Biochemist: The target is a Rhodobacterales protein annotated as dihydrodipicolinate reductase, possibly just one domain: MCPKTNRFPPTVNAMSVPMALVLVMSLATPCWAQGTQNIRTRDEFLALVEGARLSTLGMVMRIRGDGSITGRAFGTPLRGTWDWSDTYFCSALRFGGRNHARNCQTVMVISHTLRMTEDEGRGLFTDFWLRR

The starting antibody Fv is: VH: EVQLVQSGGDLVQPGGSLRLSCAVSGFTVSNHYMTWVRQAPGRGLEWVSLISPKGLILYADSVKGRFTISRDNSKNTLYLQMNSLRVEDTAVYYCARLATPNFDEPPGEYWGQGTLVTVSS VL: DIQMTQSPSALSASVGDRVTITCQASQDVDDFVNWYQQKPGKAPKLLIYDASSLATGVPSRFSGGGSGTDFTFTISSLQPEDIATYYCHQLYSSPLTFGQGTKVELK

In silico complex, binder last:
Amino acid sequence: MCPKTNRFPPTVNAMSVPMALVLVMSLATPCWAQGTQNIRTRDEFLALVEGARLSTLGMVMRIRGDGSITGRAFGTPLRGTWDWSDTYFCSALRFGGRNHARNCQTVMVISHTLRMTEDEGRGLFTDFWLRR
Amino acid sequence: EVQLVQSGGDLVQPGGSLRLSCAVSGFTVSNHYMTWVRQAPGRGLEWVSLISPKGLILYADSVKGRFTISRDNSKNTLYLQMNSLRVEDTAVYYCARLATPNFDEPPGEYWGQGTLVTVSS
Amino acid sequence: DIQMTQSPSALSASVGDRVTITCQASQDVDDFVNWYQQKPGKAPKLLIYDASSLATGVPSRFSGGGSGTDFTFTISSLQPEDIATYYCHQLYSSPLTFGQGTKVELK
Repeated sequence: MCPKTNRFPPTVNAMSVPMALVLVMSLATPCWAQGTQNIRTRDEFLALVEGARLSTLGMVMRIRGDGSITGRAFGTPLRGTWDWSDTYFCSALRFGGRNHARNCQTVMVISHTLRMTEDEGRGLFTDFWLRR
Repeated sequence: EVQLVQSGGDLVQPGGSLRLSCAVSGFTVSNHYMTWVRQAPGRGLEWVSLISPKGLILYADSVKGRFTISRDNSKNTLYLQMNSLRVEDTAVYYCARLATPNFDEPPGEYWGQGTLVTVSS
Repeated sequence: DIQMTQSPSALSASVGDRVTITCQASQDVDDFVNWYQQKPGKAPKLLIYDASSLATGVPSRFSGGGSGTDFTFTISSLQPEDIATYYCHQLYSSPLTFGQGTKVELK
């Protein structure tokens, strides 16, 4: 079952839609698979990332349920810790010999990639392919 | 429309300095991995430098300490400051935006037209 | 430094031929290998990224494969417009090295 990301028409969402109607709409490709979905809970986040490799250009990392992050950026080791606070993924990283202080990020799924945007969504973003 | 318009190539003497510019339109320079690649006449491609969205900076060993990659977000421009130039730095220099996953800006990889730097005594 | 060794350094082929170029990394580079086409006087053009993914707008006759240290690039049916020099490029570890190039010519 896959509700569309972003804004469903109110009529679809406002009617106690029978399960059969939800399934029929699922046959037309779920809306969240076509657009964006904000990840607002720790459980949603872990369902996406635990056991996955997050990768982008020259960079790979794994985010684990124990609050650890490991990976690599252009051959340089990447390590860190994370927690979930409010609706944000908050992480502190070390790579390239530098410490990057704890920063809280919005998390979005866009098609088959994950976007993390720093400063609670106001800052720089990084997009990751998810691979299992 | 994505464009990377390069300028700043010139003929300089060994030991001289030069600043290359790569003016970007169609995307935000600070959101992407930007790189400089050079090609000496009749030779293959040689990677020079890279800057990441989060400020990771890498250099080829042959240019470390002499070249500085930077960007100015207010001008949406990538730079390569080249100091202590040597004859072996003679090349066409390209700037490029490297491909990454990105849904909000035109996808793919984009290259500037190249600019010639000649270092000759 | 990771060396990227291409084979062959040059080849001649006829229109319609299958062309294969190999690239060997001196160390494991995962799948962080791109393939580029360059025509004289032009900037390089990305064809394949992450070893096997086709770049946007690139014809399907181009393909790539491999991981670790051994990579291949294939043109399934050579066209006249494919006459160029081809480069592999690793983005795994600094310095981000290119192969020496393979010049493809018409027979």

What is the site like?

Structural biologist: Strands and loops present hydrophobic L57, F74 and W129 alongside several arginines. Target residues have no prefix; H: and L: mark the antibody's heavy and light chains, each numbered sequentially. All structures and binding outcomes here are computed, not measured. Each variant is compared with the template, the best design so far.

Biochemist: What about L to I at position H:98 with F to E at H:103?

Structural biologist: H:L98 rests on L57, and H:F103 on I110 and T113. The variant is predicted to bind more weakly. Both replacements keep those partners, but H:T100 loses L57. A charge beside hydrophobic I110 may be costly.

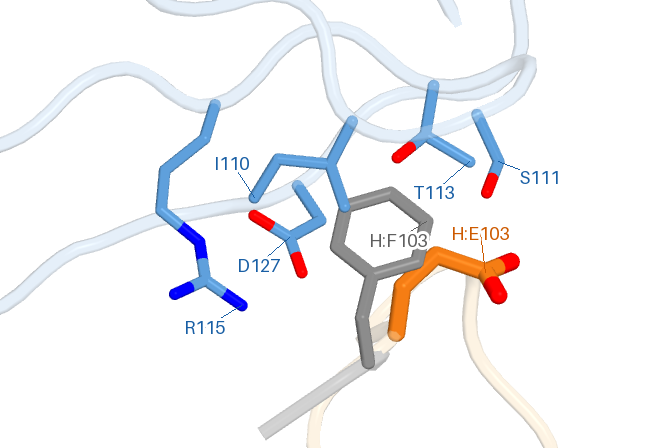
F to E at H:103 near I110, T113 and R115, with the old side chain gray, the new orange and target residues blue. In every panel, a dashed line is a polar contact in that particular model; some don't hold up in repeat predictions, and the text doesn't count them.

Biochemist: And S to N at L:93 with L to G at L:96?

Structural biologist: L:S93 grazes F74 and G75, while L:L96 lies against F74. Predicted binding is greatly reduced, and no reliable pose emerges. Glycine may remove support for F74, though either mutation could be responsible.

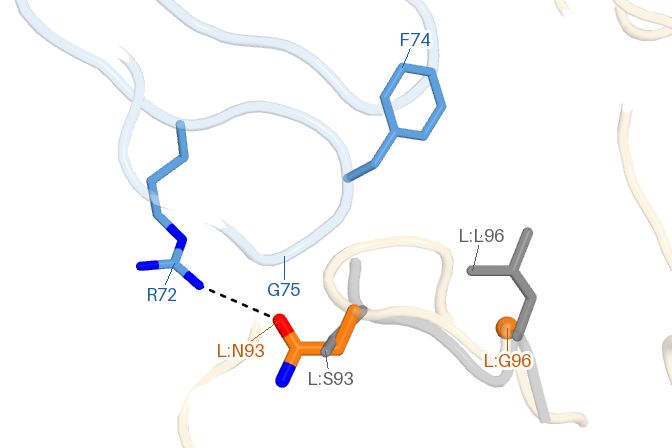
S to N at L:93 and L to G at L:96, with R72, F74 and G75.

Biochemist: What does P to I at H:53 do?

Structural biologist: The proline only brushes L124. The mutation is predicted to be tolerated, with no real gain. Isoleucine stays equally peripheral, so the template stands.

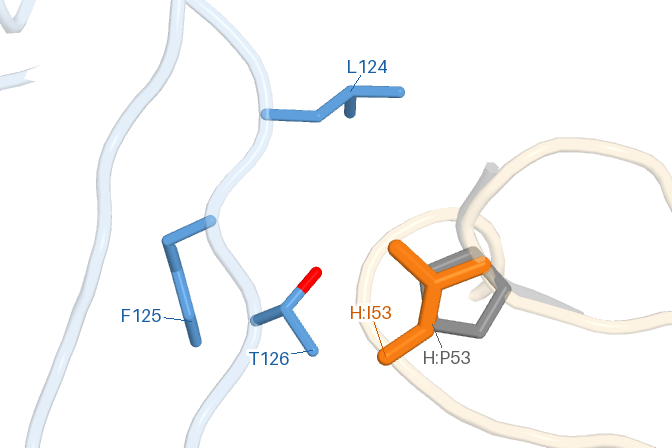
P to I at H:53, with L124, F125 and T126.

Biochemist: And T to L at H:100?

Structural biologist: The threonine sits against L57. Predicted binding is essentially unchanged, and the mutation is dropped. Leucine keeps L57, while H:F103 trades I110 and T113 for F125, and H:D104 loses its salt bridge to R115. These shifts may offset each other.

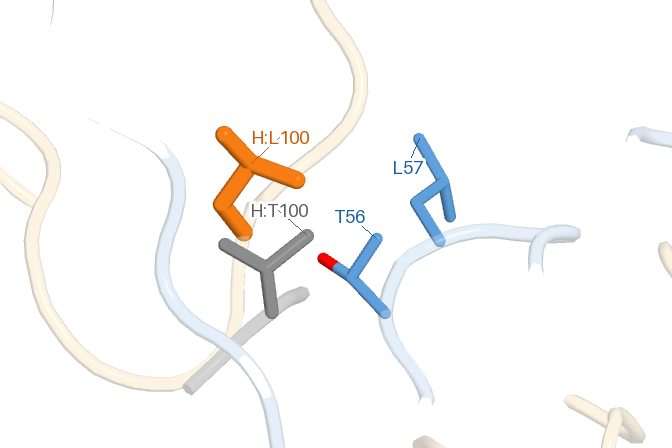
T to L at H:100, with T56 and L57.

Biochemist: Suppose we combine L to I at H:56, A to L at H:99, F to A at H:103 and Y to F at L:92?

Structural biologist: H:L56 contacts F74, H:A99 skims L57, and H:F103 covers I110 and T113. L:Y92 lies against R72, hydrogen-bonds to it, and pairs backbones with G75. The calculation favors this variant, which becomes the template.

H:I56 has no consistent contact, but H:L99 reaches W129, and H:A103 keeps I110 while its backbone hydrogen-bonds to D127. L:F92 retains the R72 packing and G75 bond. Hydrophobic cover for W129 and a closer backbone approach may help, though no mutation is isolated.

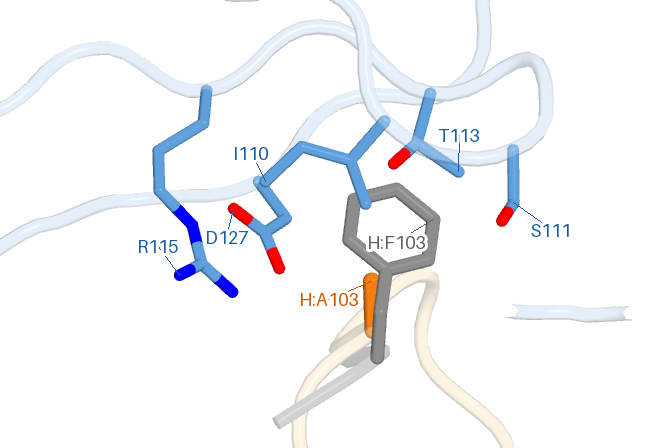
F to A at H:103, with I110, T113, R115 and D127.

Biochemist: What of L to F at H:99, N to H at H:102, Y to V at L:49 and F to L at L:92?

Structural biologist: H:L99 and framework residue L:Y49 contact W129; H:N102 grazes R115, F125 and D127; L:F92 holds R72 and G75. Together, the mutations are predicted to be damaging. H:F99 keeps W129 and H:H102 gains F125, but L:V49 loses W129 and L:L92 hardly engages anything. H:Y33 and H:L58 also leave F74. The light chain's two aromatic rings are probably missed.

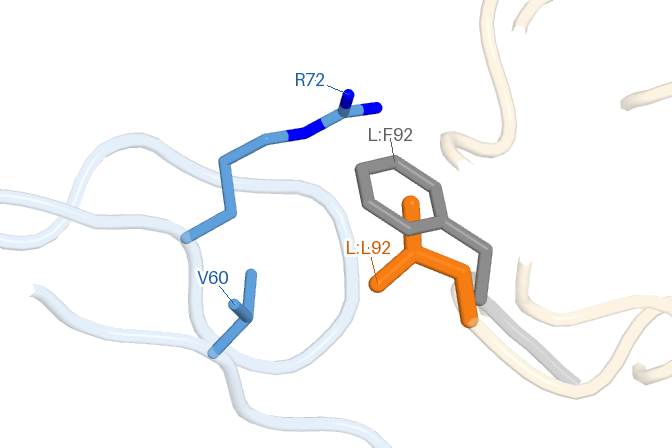
F to L at L:92 near V60 and R72, with the old binder overlaid on the new pose.

Biochemist: How about A to G at L:55?

Structural biologist: The alanine has no consistent target contact. Predicted binding stays about level. Glycine has none either, and although H:K54 picks up L124, the template remains.

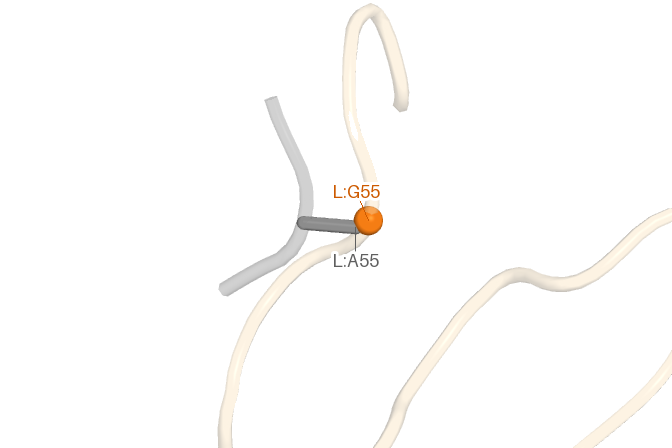
A to G at L:55, with no target residue close enough to draw.

Biochemist: And P to S at L:95?

Structural biologist: This proline also makes no lasting contact. The variant is predicted to bind more tightly and becomes the template. Serine stays off the target; elsewhere, H:K54 gains L124 and H:Y33 loses F74. The contacts don't explain the improvement, though removing proline might relax the loop.

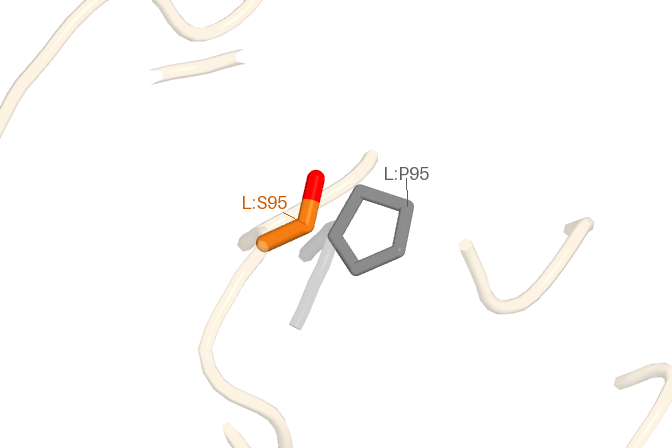
P to S at L:95, with no target residue within drawing range.

Biochemist: What happens with D to E at L:31 and S to W at L:52?

Structural biologist: L:D31 forms a salt bridge with R131, while L:S52 is uninvolved. The pair is disfavored by the calculation. Glutamate preserves the bridge and tryptophan merely brushes R131, so the added bulk seems to buy little; the loss itself is unexplained.

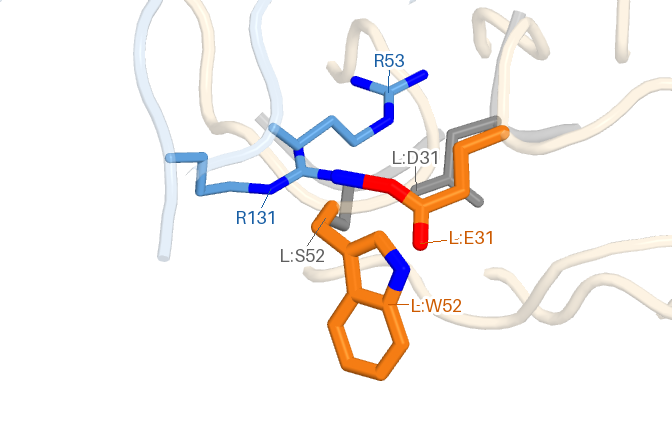
D to E at L:31 and S to W at L:52, with R53 and R131.

Biochemist: And S to G at H:52 with L to F at L:96?

Structural biologist: Neither residue consistently touches the target in the current template. Predicted binding is improved, and both mutations carry forward. H:G52 makes no contact, but L:F96 settles against L57 and F74. H:Y33 regains F74, H:A103 adds T113 and L:F32 adds S55, while L:L91 loses L57. The larger ring plausibly fills space between those hydrophobic target residues, though glycine may contribute.

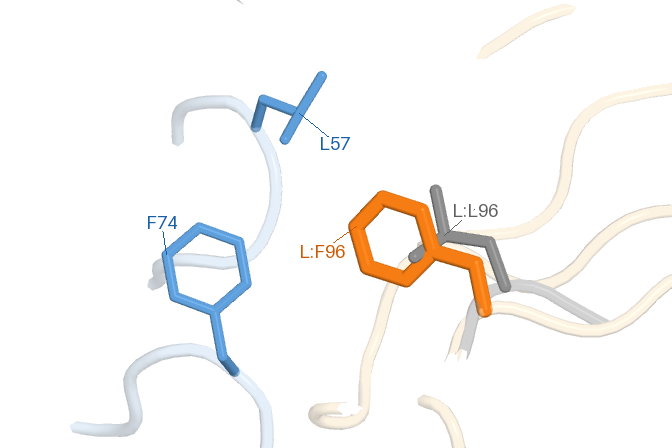
L to F at L:96, with L57 and F74.

Biochemist: What about P to L at H:101?

Structural biologist: The proline nestles against T56, D127, F128 and W129. This variant is predicted to bind far more weakly. Leucine keeps D127 and W129 and reaches T113, but gives up T56 and F128; H:L99 also loses W129. Proline's compact, rigid ring probably both fits this spot and positions its neighbours.

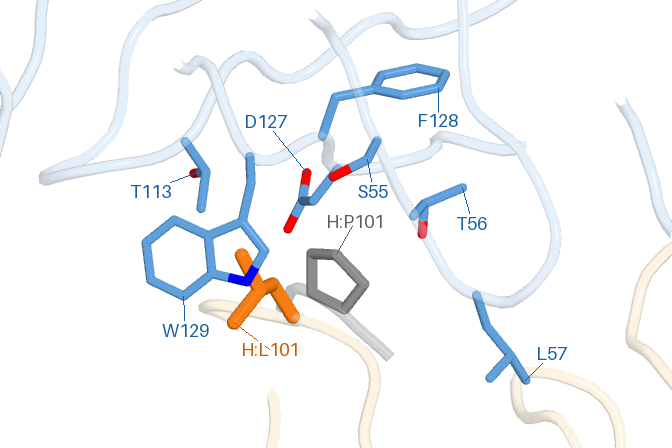
P to L at H:101, with T56, D127, F128 and W129.

Biochemist: And A to W at H:103 with S to K at L:94?

Structural biologist: H:A103 touches I110 and T113 and hydrogen-bonds to D127; L:S94 pairs backbones with F74. Predicted binding is reduced. Tryptophan spreads onto F8, M108 and R115, but both hydrogen bonds disappear. Extra packing apparently cannot make up for them.

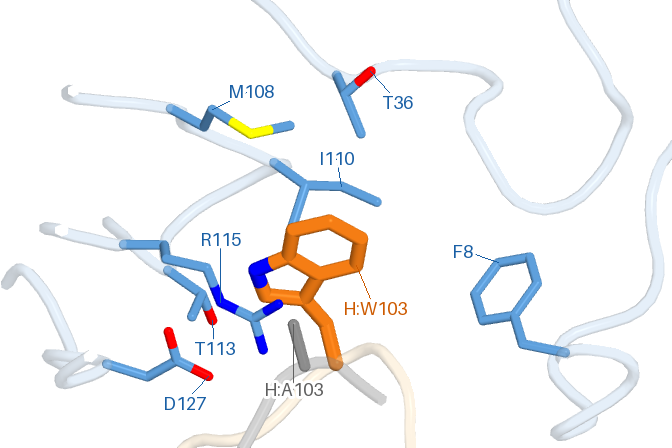
A to W at H:103, with F8, M108, I110, T113, R115 and D127.

Biochemist: How do D to Q at L:30 and F to E at L:92 fare?

Structural biologist: L:D30 forms a salt bridge with R53, and L:F92 rests on R72 and G75. The pair is predicted to be tolerated, without displacing the template. Glutamine loses the bridge, but L:D31 picks up R53, and L:E92 bridges to R72 while keeping the G75 backbone bond. Charge pairing seems able to replace aromatic packing here.

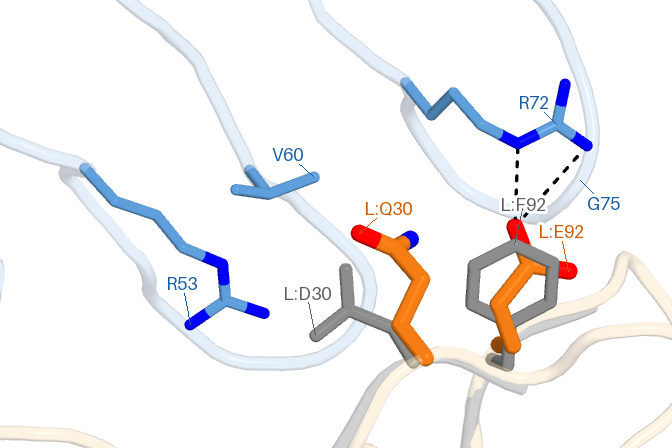
F to E at L:92 and D to Q at L:30, with R53, V60, R72 and G75.

Biochemist: What of G to D at H:52, I to L at H:56, L to V at H:99 and V to I at L:29?

Structural biologist: H:I56 now contacts F74 and H:L99 contacts W129; the others have no regular partner. The calculation disfavors the combination. The new residues keep that pattern, yet H:Y33 loses F74, L:F32 loses S55, and the L:S94 backbone bond to F74 breaks. An indirect shift seems likely, with no single culprit identifiable.

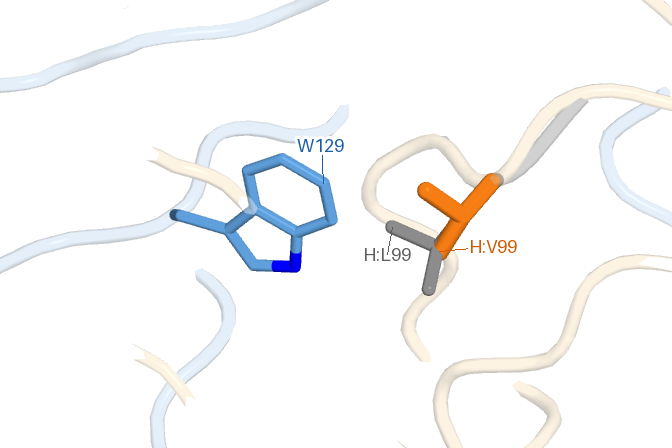
L to V at H:99 beside W129, with the old binder overlaid on the new pose.

Biochemist: And L to F at H:99, N to L at H:102, F to W at L:32 and S to A at L:94?

Structural biologist: H:L99 meets W129, H:N102 skims R115, F125 and D127, L:F32 covers S55, G58, M59 and V60, and L:S94 bonds to F74. The set is predicted to be severely damaging. H:F99 keeps W129 and H:L102 gains F125, but L:W32 loses S55 and L:A94 loses the backbone bond. Larger rings may push the loops out of register.

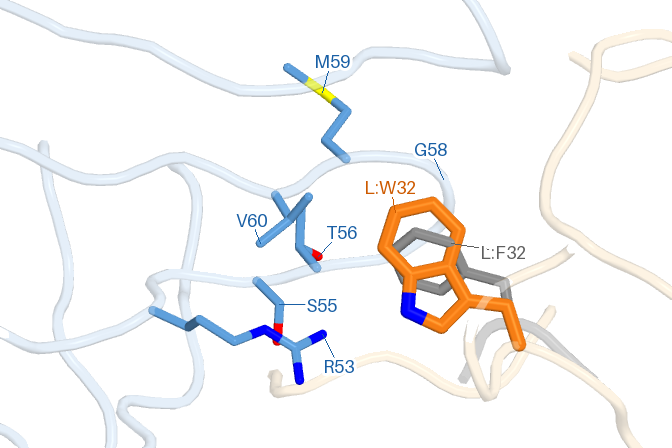
F to W at L:32, with S55, G58, M59 and V60.

Biochemist: Which design comes out best?

Structural biologist: The template carrying H:G52, H:I56, H:L99, H:A103, L:F92, L:S95 and L:F96. It is predicted to bind far more tightly than the start, with a confidently modelled interface: VH: EVQLVQSGGDLVQPGGSLRLSCAVSGFTVSNHYMTWVRQAPGRGLEWVSLIGPKGIILYADSVKGRFTISRDNSKNTLYLQMNSLRVEDTAVYYCARLLTPNADEPPGEYWGQGTLVTVSS VL: DIQMTQSPSALSASVGDRVTITCQASQDVDDFVNWYQQKPGKAPKLLIYDASSLATGVPSRFSGGGSGTDFTFTISSLQPEDIATYYCHQLFSSSFTFGQGTKVELK

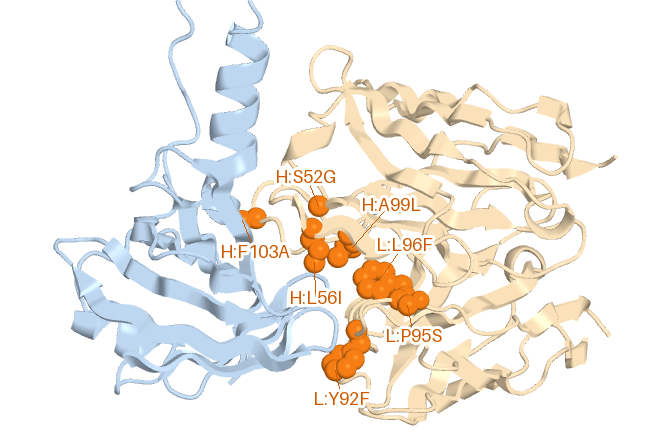
The final complex, with the target pale blue, the binder pale orange and side chains differing from the start as orange spheres.

Biochemist: So what does this target want?

Structural biologist: The predictions favor hydrophobic cover for L57 and F74, from L:F96, H:Y33 and their aliphatic neighbours, and for W129, from H:L99, L:Y49 and especially H:P101. They favor small H:A103 by D127, L:F32 over G58, serine at L:95, and backbone bonds from L:92 and L:94 to G75 and F74. Acidic side chains meet R53, R115 and R131, H:K54 meets E118, and R72 accepts either a ring or a carboxylate at L:92.

The clearest thing to avoid is leucine at H:101. With less certainty, since these mutations come in groups, the predictions also argue against glycine at L:96, bulk at H:103 or L:32, and replacing L:Y49 or L:S94.